# Changing a minibinder against UspA

The target is universal stress protein UspA from Burkholderiales.

Target sequence: MYEKILVPFDGSPTSEQALKEAAGLALKLGAQVRLLHIIDPLTHAVGFVRPEVYRSDFLPAAMKGAETMLRTACDQLTAQGIQAEIRLLENMDAQVATLVIDEARQWGARLIVLGTQGRRGLARMFLGSDAEQIARTAPVPVLLVRLPADAQPAASA

Starting binder: MSLYEMLARDLKPVLAEAKAEYGLTDEEAAEVWRRTMRRLGREVANAPDDKANYRRLFDRNQFRLFLLAEQTVKERKARQ

Folding the sequences together gives this model.
């Protein structure tokens, strides 16, 4: 049933928790996992940068860093006997949710596993706008994995 | 004037600069503007009316305008 699981992953504690849950499911179900990371040019440039400078001076390092992060996570999965692969996309203008859903459709994912955060001081889930949009519009089931509030870095929030 | 309104006002000349630099048609520039303003709206919603965010959001969307302008021309040339 869930033979292909798509896991959006950015190395954050939230996405690490989602990956942990997806790995547990994959072991029990014999499922494949695809790790998806989306590079946002605006995260890797400080202030205004002309596109040619971004592509020559920032993008190669961003790509290398992303591939290293994804490979590390992928190797952890394959060390557990899980069939896993990586997928890296650059986002020019799309909504993140659109890119995730398109990847799920194209690859034939049967489940998307996403991390979410708990709000500090509140006993409820905080669903970011991208995660909410994925859950609302995805053509397959979405598993939301809560990261406990005490496990997240304060500076990241 | 809201943060969104100030940014939209101040980014309009940036669109004109990007249009001229990349040779966008009027229709292409309008589409670049629409895409940028949609993303700005979401970013302002996630950073409520705190004018301390002005410089960061301006720089971010100036970069987006130029990236989209470049991409628009690349896509047009790929179709030709």
């Amino acid at each position: 049933m869930y033979e292909k699981i798509l896991v959006p992953f950015d190395g954050s504690p939230t996405s690490e928790q989602a990956l942990k849950e997806a790995a547990g499911l994959a072991l029990k179900l014999g499922a494949q996992v695809r790790l998806l990371h989306i590079i946002d040019p605006l995260t890797h440039a400080v202030g205004f940068v002309r596109p040619e400078v971004y592509r020559s001076d920032f993008l190669p390092a961003a790509m290398k860093g992303a591939e290293t992060m994804l490979r590390t996570a992928c190797d952890q999965l394959t060390a557990q006997g899980i069939q896993a692969e990586i997928r890296l996309l650059e986002n020019m203008d799309a909504q993140v949710a659109t890119l995730v859903i398109d990847e799920a459709r194209q690859w034939g994912a049967r489940l998307i596993v996403l991390g979410t955060q708990g709000r500090r001081g509140l006993a409820r889930m905080f669903l970011g706008s991208d995660a909410e949009q994925i859950a609302r519009t995805a053509p397959v089931p979405v598993l939301l994995v809560r990261l406990p509030a005490d496990a997240q870095p304060a500076a990241s929030a | 004037m809201s943060l969104y309104e100030m940014l939209a006002r101040d980014l309009k000349p940036v669109l004109a600069e990007a249009k001229a630099e990349y040779g966008l048609t009027d229709e292409e520039a309008a589409e670049v503007w629409r895409r940028t303003m949609r993303r700005l709206g979401r970013e302002v919603a996630n950073a409520p009316d705190d004018k301390a965010n002005y410089r960061r959001l301006f720089d971010r969307n100036q970069f987006r305008l130029f990236l989209l302008a470049e991409q628009t021309v690349k896509e047009r040339k790929a179709r030709q």

All structures and shifts in binding described here are computed predictions, not measurements.

## F66->Q

Binder F66 rests against target F48 and P51. Is F66->Q a gain, a loss or a wash?

A predicted loss, so the starting design stays. The mutant cannot be placed reliably on the target, but a polar amide may suit this nonpolar patch poorly.

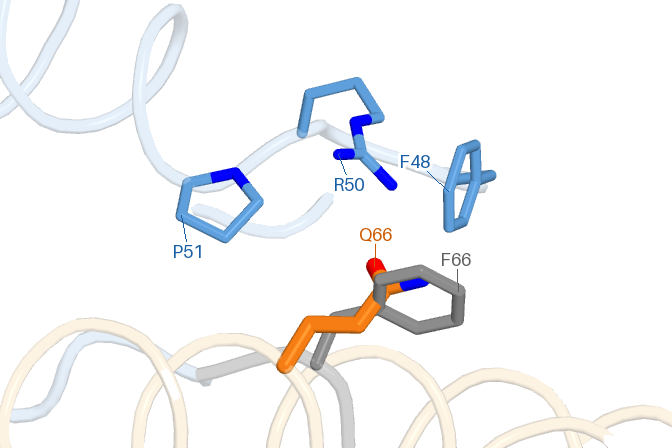
F66->Q, with the old side chain gray, the new one orange, and target F48, R50 and P51 blue. In every panel, a dashed line is a polar contact in that particular model; a bond that most other predictions lack is treated as absent in the text.

## R39->L and L68->R

Binder R39 hydrogen-bonds to the target's A94 backbone, and binder L68 touches target D93. Does R39->L with L68->R outperform the starting design?

No, predicted binding is on par, and neither is kept. Both new residues touch target D93, and R68 forms a salt bridge with it, perhaps offsetting the lost hydrogen bond.

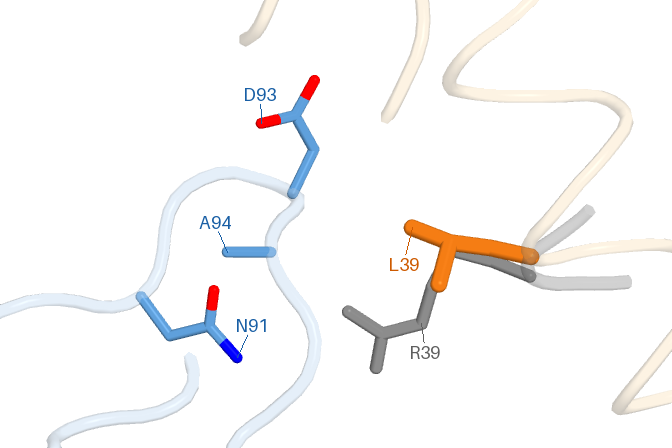
R39->L near target N91, D93 and A94.

## R42->W, D59->E and R64->Y

Binder R42, D59 and R64 touch target Q95, G47 and L42, respectively. Does a mutant with R42->W, D59->E and R64->Y gain or lose affinity?

It gains predicted affinity and becomes the best design so far. Those contacts persist, W42 also reaches target A94, and binder R39 pairs with target D40. The rings may bury more surface, though no single change can be credited.

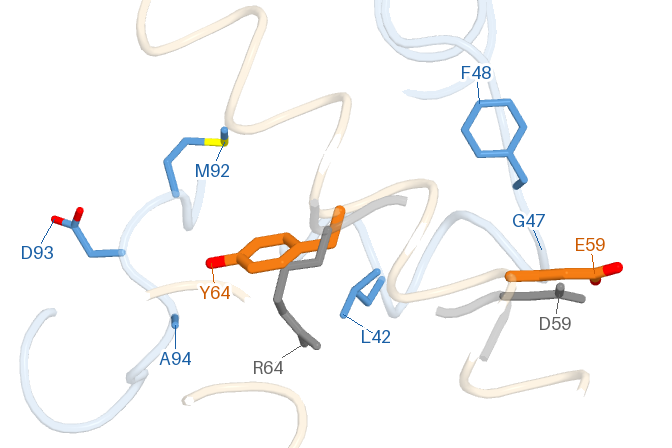
R64->Y and D59->E near target L42, G47 and M92.

## E59->D and E70->K

Binder E59 touches target G47, while binder E70 lies against target P51 and forms a salt bridge with R55. Do E59->D and E70->K do anything to binding?

Yes, they greatly weaken it in the model and are dropped. No reliable bound structure emerges; repulsion between the lysine and target R55 is one plausible cause.

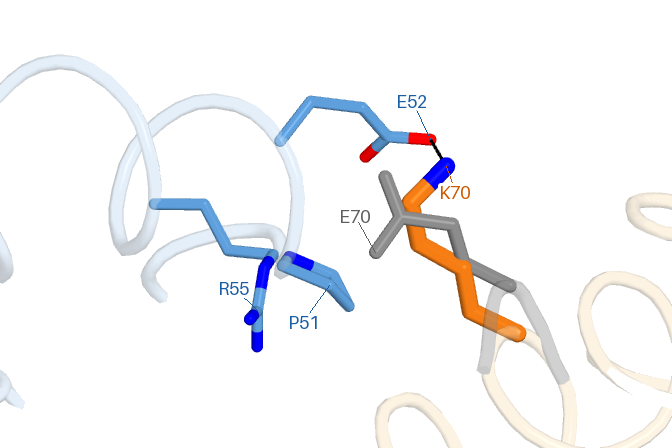
E70->K near target P51, E52 and R55.

## E70->Y and Q71->D

Binder E70 pairs with target R55, and binder Q71 touches target M92. What happens with E70->Y and Q71->D?

Predicted binding rises sharply, making this the best design so far. Y70 lies against target P51, E52 and R55, while D71 takes over the salt bridge. Binder Y22 gains hydrogen bonds to target R50 and E52. The pair probably adds packing while preserving the charge pairing.

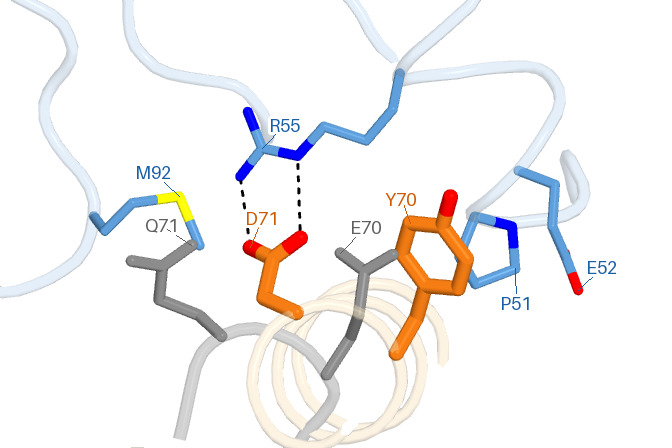
E70->Y and Q71->D near target P51, E52, R55 and M92.

## Y64->L

Binder Y64 touches target L42 and M92 and hydrogen-bonds to target D93 and the M92 backbone. Does Y64->L help, hurt or neither?

Neither, by prediction, so Y64 stays. Leucine loses the hydrogen bonds but keeps both nonpolar contacts, suggesting that packing matters more here.

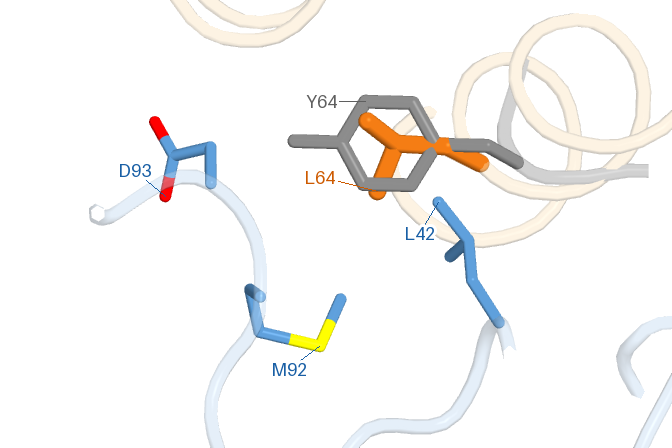
Y64->L near target L42, M92 and D93.

## E31->Q

Binder E31, in the second helix, has no stable target contact. Does E31->Q beat the best design so far?

No, modelled binding is level, and E31 remains. Glutamine also stays off the interface, which likely explains why.

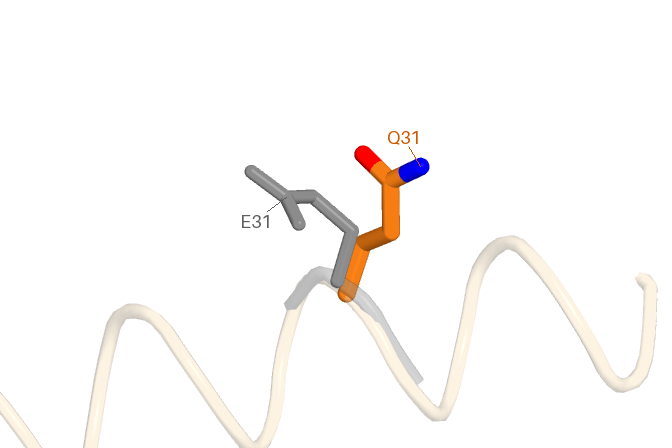
E31->Q, with no target residue close enough to draw.

## N61->F

Binder N61, in the third helix, makes no lasting contact with the target. Does N61->F raise or lower affinity?

It raises predicted affinity and is carried forward. The ring reaches target L42, and binder F63 regains contact with target F48. Covering more of the hydrophobic leucine probably accounts for the gain.

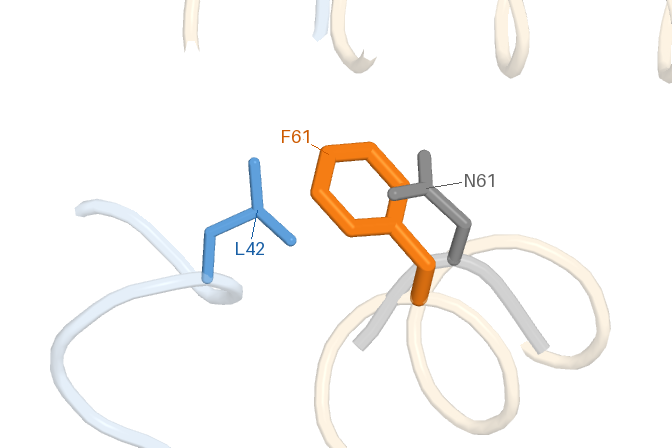
N61->F beside target L42.

## L67->Q

Binder L67 sits among target P41, P51, Y54, R55 and M92. Does L67->Q affect binding at all?

Yes, it is predicted to weaken it severely, so L67 stays. Glutamine loses touch with target P41 and R55, and burying its amide in this largely nonpolar pocket is probably costly.

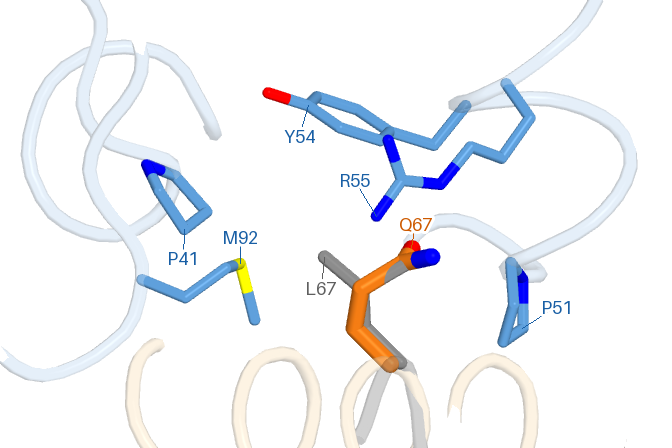
L67->Q among target P41, P51, Y54, R55 and M92.

## D71->K

Binder D71 forms a salt bridge with target R55. What does D71->K do to binding?

Computed binding decreases, and D71 is retained. Lysine touches target M92 but puts a positive charge beside R55, likely turning attraction into repulsion.

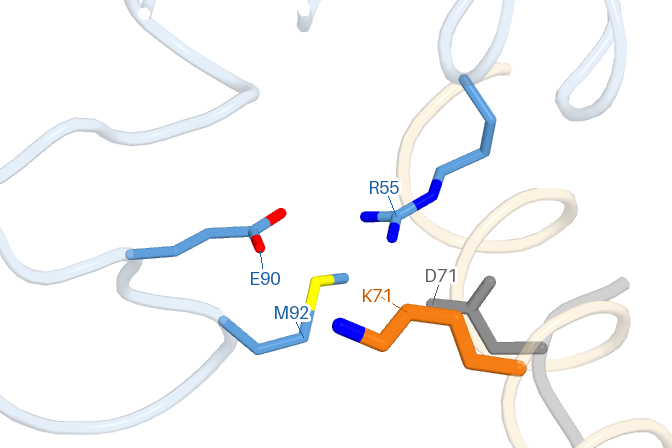
D71->K near target R55, E90 and M92.

## R38->G, F66->I and D71->I

Binder R38 has no steady partner, F66 touches target F48 and P51, and D71 pairs with target R55. Do R38->G, F66->I and D71->I add up to a gain, a loss or a wash?

A large predicted loss, so none is kept. I66 no longer reaches target F48, and I71 touches target R55 and M92 without a salt bridge. The missing charge pair may contribute, as may glycine loosening the second helix.

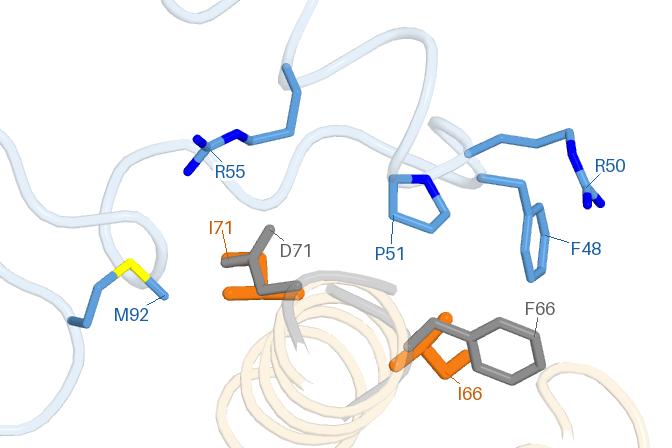
F66->I and D71->I near target F48, P51, R55 and M92.

## F66->A

With binder F66 still against target F48 and P51, does F66->A outperform the best design so far?

No, the two are predicted to bind similarly, and F66 stays. Alanine touches only target P51, and binder Y22 loses its hydrogen bonds. The ring thus seems dispensable here, and glutamine's earlier cost may reflect polarity, although that was in a different background.

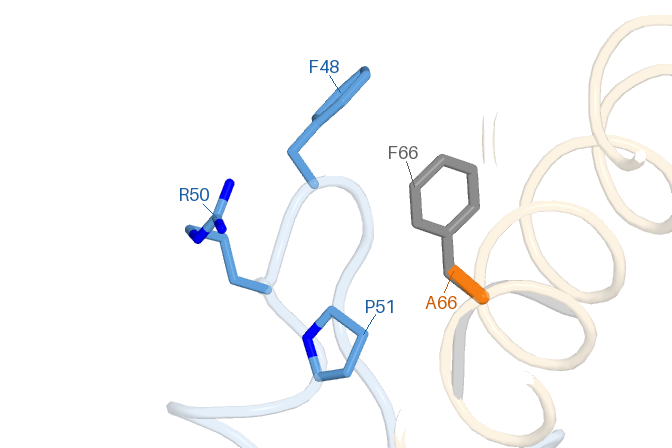
F66->A near target F48, R50 and P51.

## R60->E

Binder R60 leans on target L42 and hydrogen-bonds to its backbone. Does the R60->E mutant gain or lose affinity?

Neither: expected affinity is about unchanged, and R60 remains. Glutamate only grazes target L42, so the arginine's contacts seem to add little.

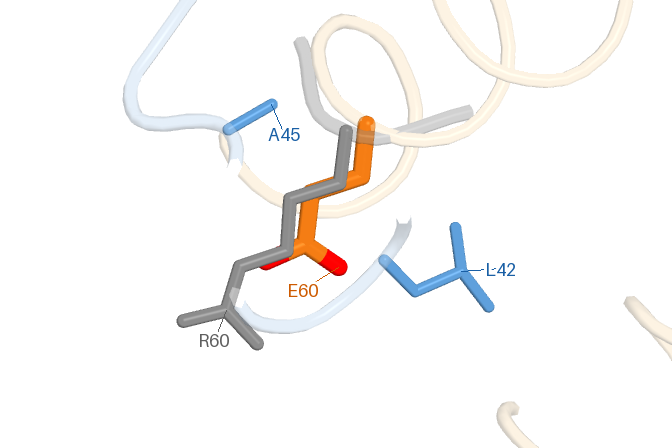
R60->E near target L42 and A45.

## R39->Y, E43->K and F63->Y

Binder R39 and E43 form salt bridges with target D40 and R120, respectively, while binder F63 nestles among target P41, A45, F48, V49 and Y54. Do R39->Y, E43->K and F63->Y make any difference?

Yes, modelled binding is much weaker, and all are discarded. Y39 hydrogen-bonds to target D40, K43 pairs with D40 instead of R120, and Y63 loses target P41 and A45. The added hydroxyl may fit that pocket badly, but the rearranged charges could also be responsible.

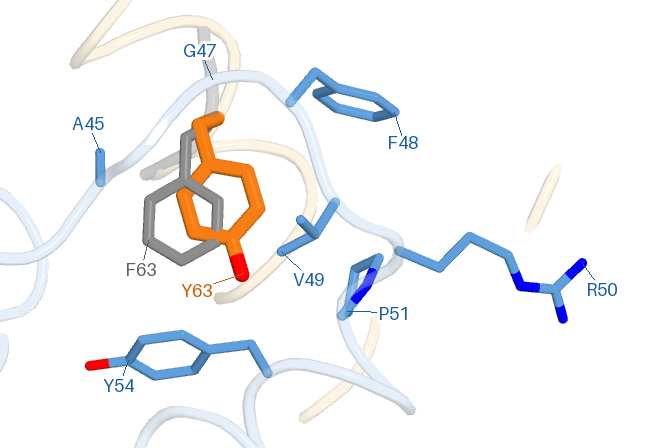
F63->Y near target A45, F48, V49 and Y54.

## F61->Y, F63->M and D71->P

Binder F61 touches target L42, F63 fills that same pocket, and D71 pairs with target R55. What follows from F61->Y, F63->M and D71->P?

Predicted binding falls steeply, so none is adopted. Y61 keeps its contact, but M63 loses target A45 and Y54, and P71 scarcely reaches target R55. A looser pocket, the lost salt bridge and a proline-distorted helix could each contribute.

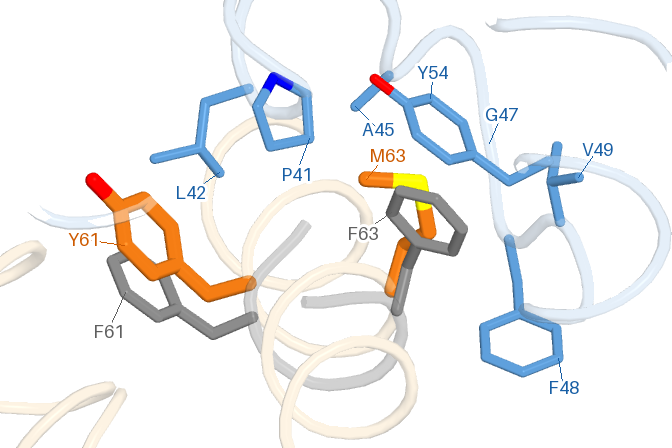
F63->M and F61->Y near target P41, L42, A45, F48, V49 and Y54.

## Y64->T

Binder Y64 spans target L42 and M92 and hydrogen-bonds to target M92 and D93. Is Y64->T better, worse or much the same?

Far worse in predicted binding, so Y64 stays. Threonine merely brushes target L42, and binder F63 loses target P41 and F48. Since leucine is tolerated, this position probably needs nonpolar bulk that threonine lacks.

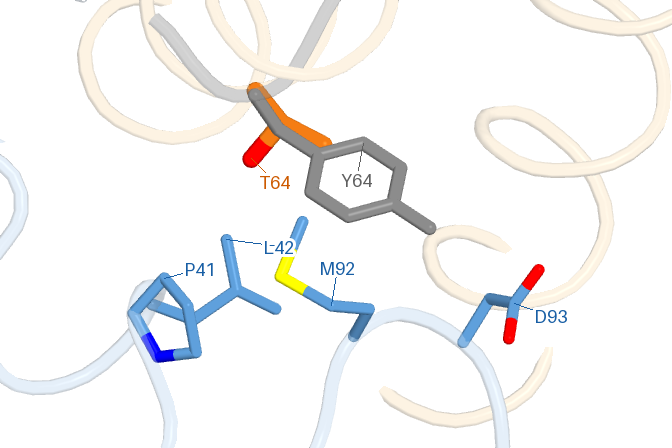
Y64->T near target P41, L42, M92 and D93.

## R60->M and F66->W

Binder R60 contacts target L42, and binder F66 contacts target F48 and P51. Does R60->M with F66->W improve on the best design so far?

No, computed binding is comparable, and neither is kept. Both new side chains retain those partners, though the backbone hydrogen bond to target L42 goes. Both positions appear tolerant, as their single changes also suggest.

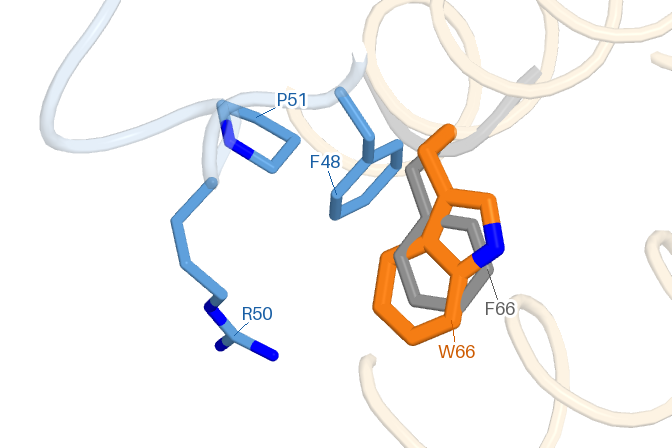
F66->W near target F48, R50 and P51.

## Y22->P, R39->I and Q62->H

Binder Y22 hydrogen-bonds to target R50 and E52, R39 pairs with target D40, and Q62 touches target F48. Does affinity rise or fall with Y22->P, R39->I and Q62->H?

It is predicted to fall sharply, and the mutant is set aside. P22 and H62 make no stable target contact, I39 shifts to target D93, and binder E21 loses its salt bridge to target R50. The lost polar contacts and a proline in the first helix are likely causes, but cannot be separated.

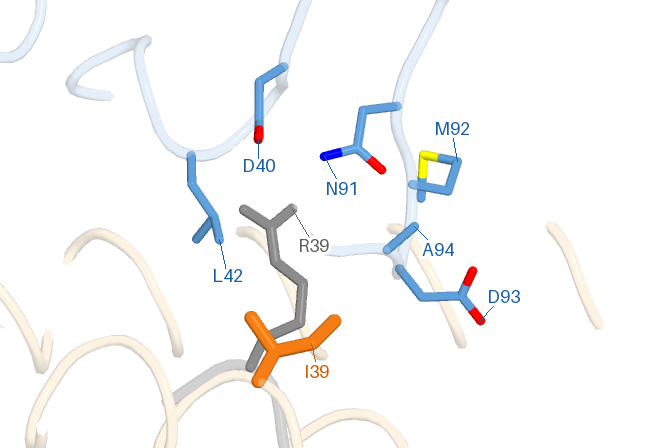
R39->I near target D40, L42 and D93.

## Which design comes out best?

The overall best carries R42->W, D59->E, N61->F, R64->Y, E70->Y and Q71->D. It is predicted to bind far better than the start, with a confidently modelled interface.

Final binder: MSLYEMLARDLKPVLAEAKAEYGLTDEEAAEVWRRTMRRLGWEVANAPDDKANYRRLFERFQFYLFLLAYDTVKERKARQ

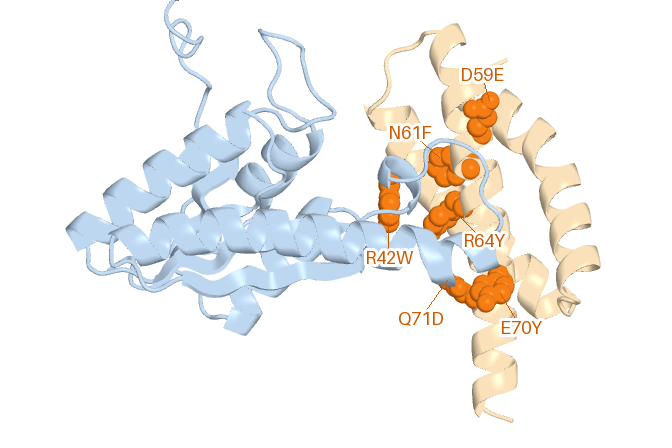
The final complex, with the target pale blue, the binder pale orange and the changed side chains as orange spheres.

## What does UspA want from a binder?

The predictions favor a nonpolar face on the binder's third helix, covering target P41, L42, F48, P51, Y54 and M92. Single changes support phenylalanine at binder position 61, leucine at 67, and a bulky tyrosine or leucine at 64. Binder W42, F63 and Y70 also look useful, though their evidence comes from combined changes.

Around this core, the predictions favor complementary charges, most clearly an acid at binder position 71 facing target R55. Binder Y22, R39 and E43 supply further polar contacts whose individual worth is untested. Binder positions 31 and 60 are permissive, and 66 accepts small or large nonpolar side chains.

The predictions argue against glutamine at binder positions 66 and 67, a short polar residue at 64, and positive charge beside target R55. Proline or glycine in the helices is also suspect, though neither is tested alone.